# Antibody replacements against a clostridial AraC family regulator

The target is an AraC family transcriptional regulator from Clostridia. Its site combines helical surface with neighbouring loops, and the binder is an antibody Fv.

Target sequence: MKNQKHTVRKVIDYIEEHLEEELNLEQIAEHAGYSRFHLNRIFMDETGGTIHKYVQERRLTMAAEKLVDTDMDITQIAYDVGYQSQQAFSLAFKQVYLCPPGAYRKRGIYQPAKKRIQMHQASCFTVYGVCDRMGGIAA

Starting heavy and light chains: VH: QVQLVQSGAEVKKPGSSVKVSCKASGYTINDYVISWVRQAPGQGLEWIGGIDSNSGRTNYNAKFQGRVTITVDKSTTTAYMELSSLRSEDTAVYFCARQNLLGISPAMYVWGQGTTVTVSS VL: DIQMTQSPSSLSASVGDRVTITCKASQSVYLLLAWYQQKPGKAPKFLIYAASKLQSGVPDRFSGSGSGTDFTLTISSLQPEDFATYFCQQGWLKPYTFGQGTKLEIK

Predicted starting complex, target first:
């Protein structure tokens, strides 16, 4: 439990730093010091979802923000968040946002599909408003 | 496993205010949206508004704008809904409900037990 | 505001019956439609999200269908514990709105 939470926290931090870059399970597992299979199991146990689903939903959230906040072409947004075509992006977006990207843009109200998962430490003593870190997680 | 426990029933006079609390338990790792929904006797459900527990950002039904304030205390995992200038038609059961933070499926998957507010002179 | 209209307003059925409740939106809500069950004196209980996806722990006799403006909740074989009022809710535009409810009575 405690070691697994620390591992998942490191994985989430790595994913979040690399969302708009090339990112694959092998790179994530290498960063965490685990096999791909073992890391997926640990991540599922702690978060209730797979690493691939987390990455996809986080990227679709970034796409949703771009749809509302910018006038970027939907095709360019699709490529920026790792899809090979606008058609593939639109299908994945509809699965998560339950509407086409174009309709989402016209509505103009941003809603994140997935926020960064926050892994809380088991205990934390506060001294003068400062929480002492356990397991090396930066604030 | 998340539970929402609300404060007890209130009897109020017209023109006064009521503040209902909604305490979450069993929650450890994620942000959420708490919505408030009311149900007048024999009536349907009416969405009042909601708050993102992390950012504190609120959204209100325009019908209640100016009379309602929704807040959250992160340290106690408790949300509050305050409704002012009460009238008899505000008599209802007030529910808090947890939505998926991801607003994508704004379904209210966990509900508090409800707080009866009676407004009478 | 998006108006949600349910049909019928009330329904009597026997245990084992197939029951269908409809919900119509005044404009497209795409797939952002949820269904709830409410028993007297209780808070609503979440059943279905995204028009057709069952929440964990909901019996598979419940199903939902539809998109856009027309949605259906079906109970394939009614059980005694299904006696309740059912509500649809759109989540496309704020304020989120509910149907007026369908009261299901077992005869």
């Amino acid at each position: 439990m405690k070691n697994q939470k620390h591992t998942v926290r490191k994985v989430i931090d790595y994913i979040e730093e690399h969302l708009e870059e090339e990112l694959n399970l092998e790179q994530i597992a290498e960063h965490a010091g685990y096999s791909r299979f073992h890391l997926n199991r640990i991540f599922m146990d702690e978060t209730g979802g797979t690493i691939h689903k987390y990455v996809q939903e986080r990227r679709l959230t970034m796409a949703a923000e771009k749809l509302v906040d910018t006038d970027m072409d939907i095709t360019q947004i699709a490529y920026d968040v790792g899809y090979q075509s606008q058609q593939a992006f639109s299908l994945a977006f509809k699965q998560v946002y339950l509407c086409p990207p174009g309709a989402y843009r016209k509505r103009g109200i941003y809603q994140p599909a997935k926020k960064r998962i926050q892994m809380h430490q088991a205990s934390c003593f506060t001294v003068y408003g400062v929480c002492d870190r356990m397991g090396g997680i930066a604030a | 496993q998340v539970q929402l426990v609300q404060s007890g029933a209130e009897v109020k006079k017209p023109g006064s205010s009521v503040k209902v609390s909604c305490k979450a338990s069993g929650y450890t790792i994620n942000d959420y949206v708490i919505s408030w929904v009311r149900q007048a006797p024999g009536q349907g459900l009416e969405w009042i508004g909601g708050i993102d527990s992390n950012s504190g950002r609120t959204n209100y039904n325009a019908k209640f704008q100016g009379r309602v304030t929704i807040t959250v205390d992160k340290s106690t995992t408790t949300a509050y809904m305050e409704l002012s200038s009460l009238r008899s038609e505000d008599t209802a059961v007030y529910f808090c409900a947890r939505q998926n933070l991801l607003g994508i499926s704004p379904a209210m998957y966990v509900w508090g037990q409800g707080t009866t507010v009676t407004v009478s002179s | 505001d998006i108006q949600m209209t349910q049909s019928p307003s009330s329904l009597s059925a026997s245990v084992g019956d197939r029951v269908t409740i409809t919900c119509k939106a005044s404009q497209s809500v795409y797939l952002l439609l949820a269904w709830y069950q409410q028993k007297p004196g209780k808070a609503p209980k979440f059943l279905i999200y995204a028009a057709s996806k069952l929440q964990s722990g909901v019996p598979d006799r419940f199903s939902g269908s539809g998109s856009g403006t027309d949605f259906t909740l079906t109970i394939s074989s009614l059980q005694p514990e299904d006696f309740a009022t059912y509500f649809c809710q759109q989540g496309w535009l704020k304020p989120y709105t509910f149907g007026q409810g369908t009261k299901l009575e077992i005869k």

Numbering runs sequentially along each chain, without an antibody scheme. All structures and binding effects are computed rather than measured, and may be mistaken.

Initially, heavy CDR3 rests against target Val96, Pro112 and Ala113. The light chain covers target loop residues Leu98, Cys99 and Pro100, along with helical Ala103 and Arg107.

## Round 1: light p.Tyr30Met, p.Leu31Pro, p.Leu32Phe

As a result of light p.Tyr30Met, p.Leu31Pro and p.Leu32Phe, predicted affinity decreases sharply. Beforehand, light Tyr30 covers target Cys99, Pro100 and Ala103, both leucines touch target Leu98, and light Leu31 shares a backbone hydrogen bond with it. The variant has no reliable pose, so disruption of this CDR1 patch is only an inference. The starting design remains the current lead.

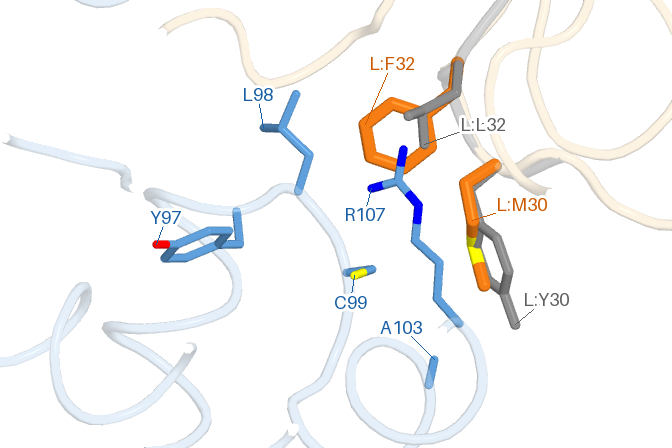
Light p.Tyr30Met and p.Leu32Phe near target Leu98 and Cys99, with the old binder overlaid on the new pose (old side chains gray, new orange, target blue). The close-ups each come from a single predicted structure, whose polar contacts are dashed; the text goes by what most predictions agree on, which may be fewer bonds.

## Round 2: heavy p.Leu102Trp, p.Ile104Lys; light p.Tyr30Ser

For binding, heavy p.Leu102Trp and p.Ile104Lys with light p.Tyr30Ser are predicted to be strongly detrimental. In the current lead, heavy Leu102 meets target Pro112 and Ala113, and heavy Ile104 meets target Val96. The variant cannot be placed confidently. Added bulk, charge beside a nonpolar surface and the missing tyrosine ring could each contribute.

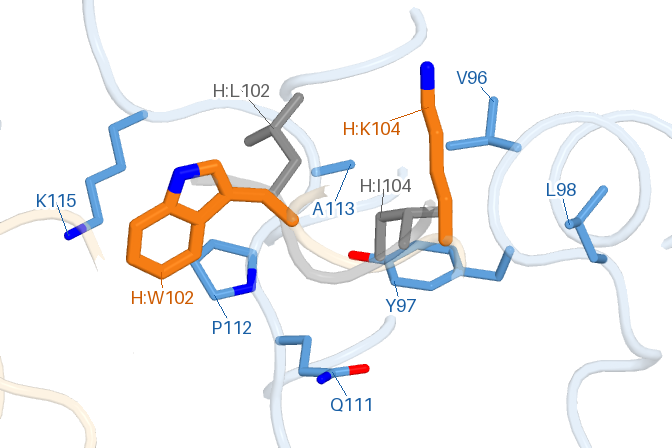
Heavy p.Ile104Lys and p.Leu102Trp near target Val96, Pro112 and Ala113.

## Round 3: heavy p.Ile29Val; light p.Tyr30His, p.Leu31Phe

With heavy p.Ile29Val and light p.Tyr30His and p.Leu31Phe, binding is expected to decrease relative to the current lead. Light His30 keeps only target Cys99, while light Phe31 preserves the leucine's contacts. In a shifted pose, heavy Val29 reaches target Cys131 and the light Gly91 backbone bonds to target Arg107. These gains may not offset the lost tyrosine packing.

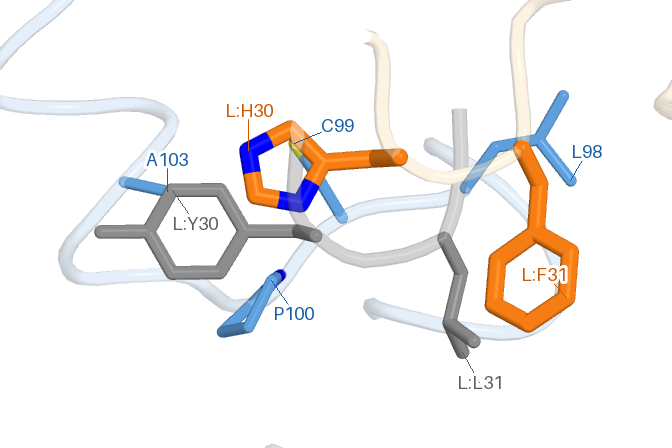
Light p.Tyr30His and p.Leu31Phe near target Leu98, Cys99, Pro100 and Ala103.

## Round 4: heavy p.Ile104Pro, p.Pro106Asn; light p.Tyr96Phe

As a result of heavy p.Ile104Pro and p.Pro106Asn with light p.Tyr96Phe, predicted affinity increases, and this becomes the current lead. Heavy Pro104 keeps target Val96 and adds Tyr97, whose aromatic ring suits proline packing. The heavy Asn106 amide hydrogen-bonds to target Gln111, where proline had no stable contact. Light residue 96 has no steady partner in either form, so the heavy replacements are the likelier contributors.

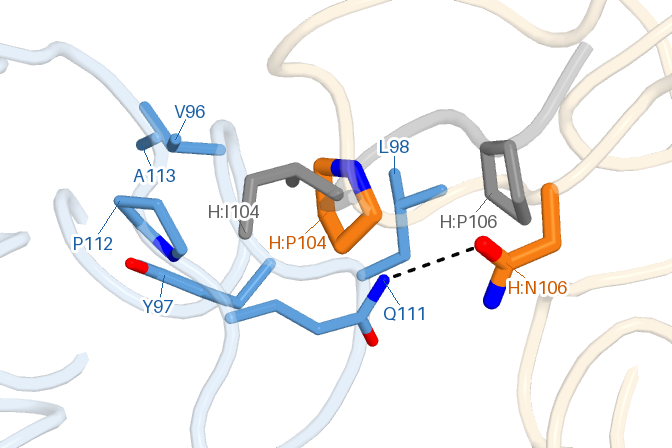
Heavy p.Ile104Pro and p.Pro106Asn near target Val96, Tyr97 and Gln111.

## Round 5: heavy p.Asn54Asp, p.Leu101Pro; light p.Lys94Tyr

For binding, heavy p.Asn54Asp and p.Leu101Pro with light p.Lys94Tyr are predicted to be beneficial, and all carry forward. Heavy Asn54 only grazes target Lys115, whereas the negatively charged aspartate forms a salt bridge. Light Tyr94 lays its ring against nonpolar target Ile109, a contact the lysine lacks. Heavy residue 101 makes no lasting contact either way. The pose also shifts, and the credit cannot be divided.

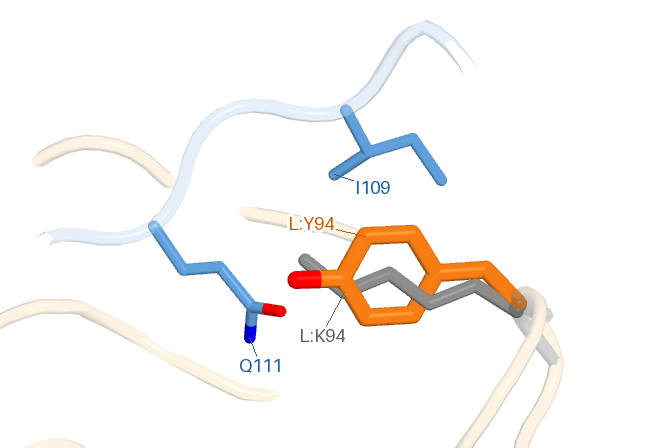
Light p.Lys94Tyr near target Ile109 and Gln111, with the old binder overlaid on the new pose.

## Round 6: heavy p.Gln99His, p.Gly103Pro

Once heavy p.Gln99His and p.Gly103Pro are introduced, binding is expected to increase, and both join the current lead. Heavy Gly103 merely brushes target Ala113, but proline sits against target Leu98 and may stiffen the loop. Heavy residue 99 has no steady contact before or after. As the pose moves, heavy Leu102 gains packing against target Ala113, and light Leu93 loses its packing against target Arg107.

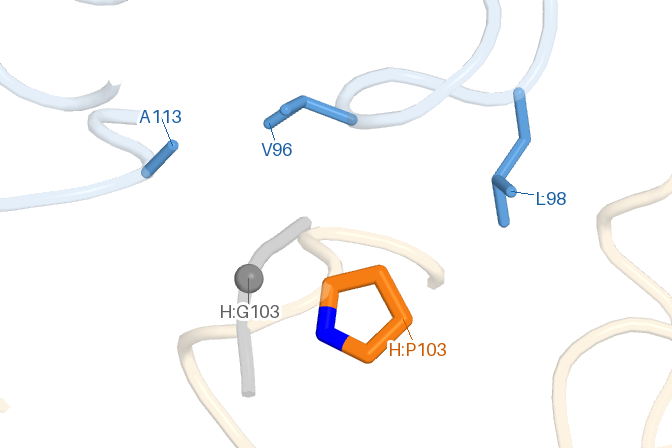
Heavy p.Gly103Pro near target Val96, Leu98 and Ala113.

## Round 7: light p.Leu32Asn, p.Gly91Glu, p.Trp92Gln

As a result of light p.Leu32Asn, p.Gly91Glu and p.Trp92Gln, predicted affinity falls steeply. Light Asn32 trades target Leu98 packing for a hydrogen bond to the target Tyr97 backbone. Light residues 91 and 92 lose their backbone bonds to target Arg107. Of the tryptophan's partners, target Cys99, Ala103 and Arg107, glutamine retains only Cys99.

The shifted pose also costs heavy CDR3 packing. New contacts, including a salt bridge from heavy Arg57 to target Asp69, apparently cannot compensate.

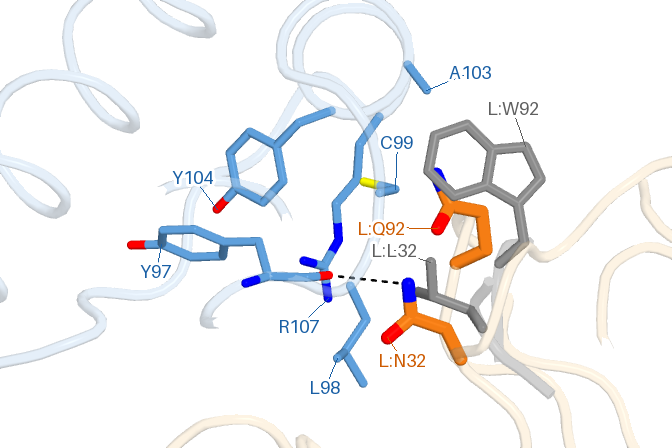
Light p.Trp92Gln and p.Leu32Asn near target Tyr97, Leu98, Cys99 and Arg107.

## Round 8: heavy p.Asp54Glu, p.Asn100Pro

For binding, heavy p.Asp54Glu and p.Asn100Pro are predicted to be detrimental. Glutamate keeps the salt bridge to target Lys115, heavy residue 100 still lacks a stable partner, and a pose shift brings heavy Leu102 against target Lys114. The contacts do not explain the decline.

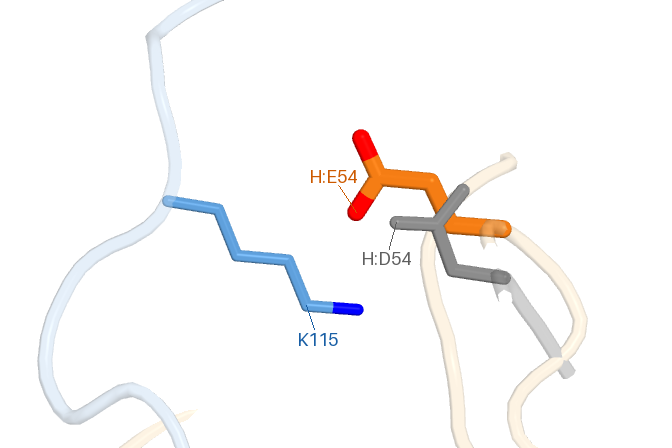
Heavy p.Asp54Glu near target Lys115.

## Round 9: heavy p.Pro104Val, p.Asn106Ala; light p.Leu31Phe

With heavy p.Pro104Val and p.Asn106Ala and light p.Leu31Phe, binding is expected to drop far below the current lead's. In a shifted pose, heavy Val104 keeps the proline's present partners, target Tyr97 and Ala113, adding Gln111 and a backbone bond to Val96. Light Phe31 still touches target Leu98. Heavy Ala106, however, loses the hydrogen bond to target Gln111. That loss or a looser loop may outweigh the added contacts.

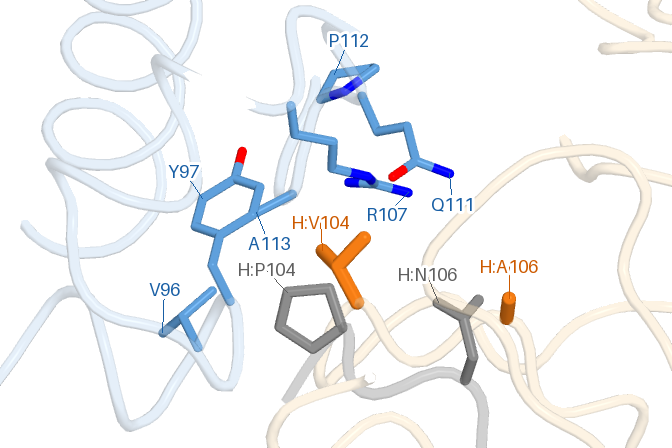
Heavy p.Pro104Val and p.Asn106Ala near target Val96, Tyr97, Gln111 and Ala113.

## Round 10: heavy p.Pro103Ile, p.Pro104Leu; light p.Leu93Tyr

As a result of heavy p.Pro103Ile and p.Pro104Leu with light p.Leu93Tyr, modelled affinity decreases. Heavy Leu104 adds target Val96, and light Tyr93 meets target Arg107 and Ile109, where leucine hardly reaches the arginine. But the pose moves, heavy Ile103 loses target Leu98, and heavy Leu102 leaves target Ala113. The prolines may hold a loop shape that matters more than extra hydrophobic bulk.

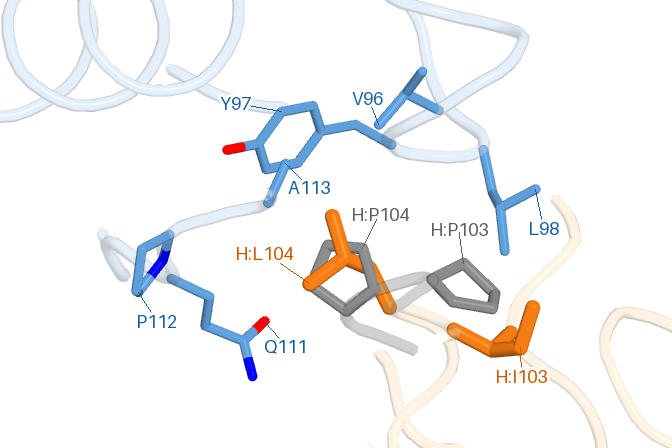
Heavy p.Pro104Leu and p.Pro103Ile near target Val96, Tyr97, Leu98 and Ala113.

## Round 11: heavy p.Asp54Glu, p.Asn100Pro, p.Pro101Leu

For binding, heavy p.Asp54Glu, p.Asn100Pro and p.Pro101Leu are predicted to be detrimental. The salt bridge survives, and heavy Glu54 and Leu101 both lie against target Lys115, whereas heavy Pro101 only skims target Pro112 and Ala113. Heavy Pro100 finds no steady partner, and the pose shifts, separating heavy Pro103 from target Leu98. The two replacements shared with round 8 may be responsible.

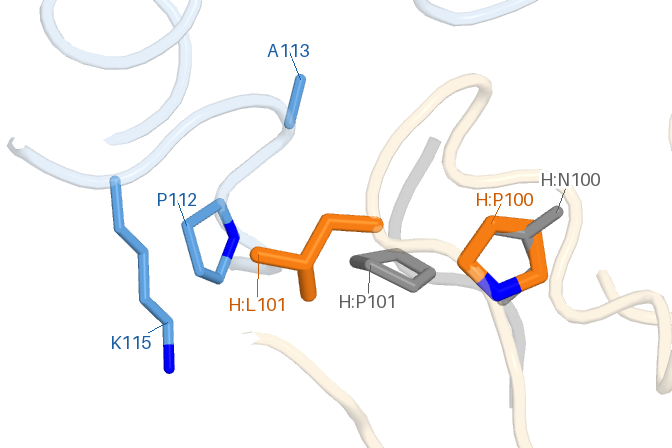
Heavy p.Pro101Leu and p.Asn100Pro near target Pro112, Ala113 and Lys115.

## Round 12: heavy p.Asp54Asn; light p.Tyr30Asp, p.Gly91Ile

Once heavy p.Asp54Asn and light p.Tyr30Asp and p.Gly91Ile are introduced, binding is expected to decrease greatly, and no dependable pose emerges. The replacements remove a charge paired with target Lys115, substitute an acid for the ring on target Cys99, Pro100 and Ala103, and add bulk where the backbone bonds to target Arg107. Any could be harmful.

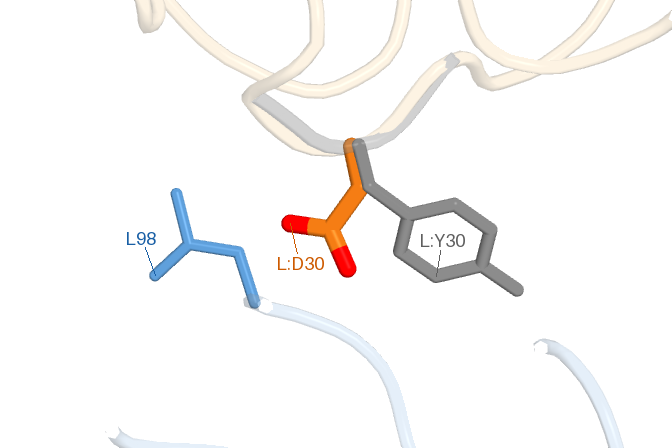
Light p.Tyr30Asp near target Leu98, with the old binder overlaid on the new pose.

## Round 13: light p.Tyr30Arg, p.Tyr94Phe

As a result of light p.Tyr30Arg and p.Tyr94Phe, predicted affinity decreases sharply, leaving the pose uncertain. Phenylalanine retains a ring that could still meet target Ile109. The likelier cause is therefore arginine, a flexible, charged substitute for tyrosine on the nonpolar patch around target Pro100.

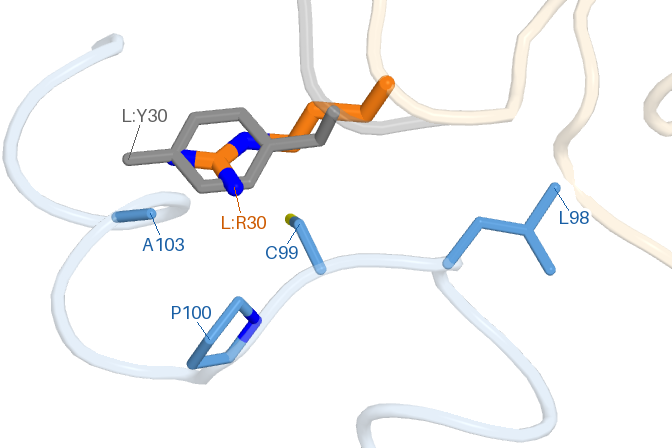
Light p.Tyr30Arg near target Cys99, Pro100 and Ala103.

## Round 14: heavy p.Pro101Trp; light p.Gly91Asp

For binding, heavy p.Pro101Trp with light p.Gly91Asp is predicted to be severely detrimental. Heavy Trp101 only brushes target Gln111, and light Asp91 keeps the backbone bond to target Arg107. The pose rearranges: heavy Pro103 and light Ala50 leave target Leu98, heavy Pro104 moves onto it, and heavy Pro103 takes over target Ala113 from heavy Leu102. Larger residues at these compact positions may disturb the surrounding fit.

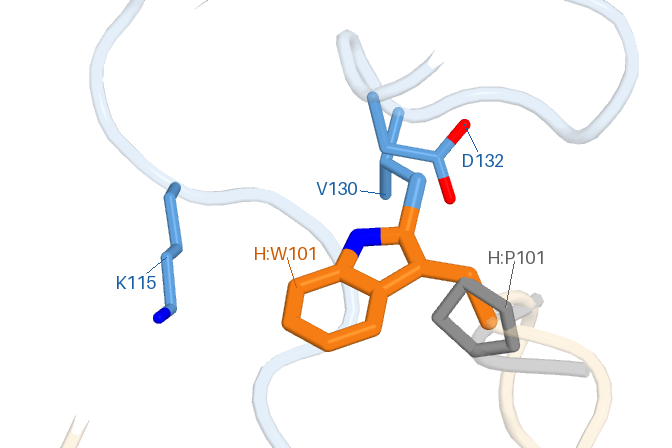
Heavy p.Pro101Trp with target Lys115, Val130 and Asp132, the old binder overlaid on the new pose.

## The resulting design and what the target wants

The best design comes from round 6 and is predicted to bind far better than the start. It carries heavy p.Asn54Asp, p.Gln99His, p.Leu101Pro, p.Gly103Pro, p.Ile104Pro and p.Pro106Asn, with light p.Lys94Tyr and p.Tyr96Phe.

Final sequences: VH: QVQLVQSGAEVKKPGSSVKVSCKASGYTINDYVISWVRQAPGQGLEWIGGIDSDSGRTNYNAKFQGRVTITVDKSTTTAYMELSSLRSEDTAVYFCARHNPLPPSNAMYVWGQGTTVTVSS VL: DIQMTQSPSSLSASVGDRVTITCKASQSVYLLLAWYQQKPGKAPKFLIYAASKLQSGVPDRFSGSGSGTDFTLTISSLQPEDFATYFCQQGWLYPFTFGQGTKLEIK

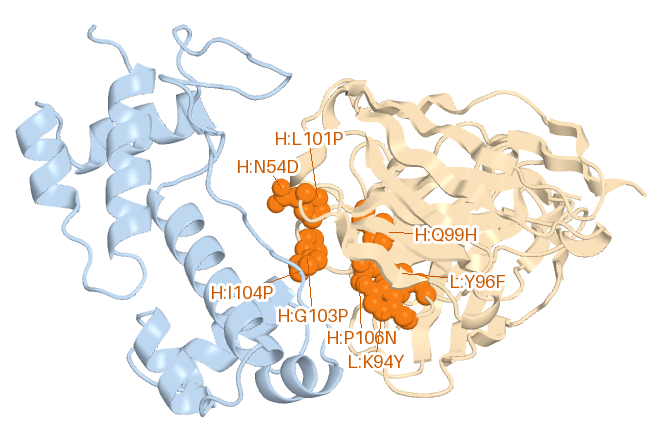
The whole final complex, with the target pale blue, the binder pale orange and side chains that differ from the start as orange spheres.

The predictions favor nonpolar cover for target Leu98, supplied by light Leu31, Leu32 and Ala50 and heavy Pro103. They favor aromatic rings alongside: light Tyr30 on target Cys99, Pro100 and Ala103, light Trp92 on target Cys99, Ala103 and Arg107, and light Tyr94 on target Ile109. A proline-rich heavy CDR3 also brings its Leu102 and Pro104 to the surface formed by target Ala113 and Tyr97.

The favored polar groups have specific partners. Heavy Asp52 and Asp54 pair with target Lys115, heavy Asn106 with target Gln111, and the light Gly91 and Trp92 backbones with target Arg107.

The predictions disfavor replacing light Tyr30, enlarging light Gly91, making light Leu32 and Trp92 polar, removing the heavy CDR3 prolines or heavy Asn106, and combining heavy Glu54 with Pro100. Every round combines replacements, so each single-position preference remains an inference.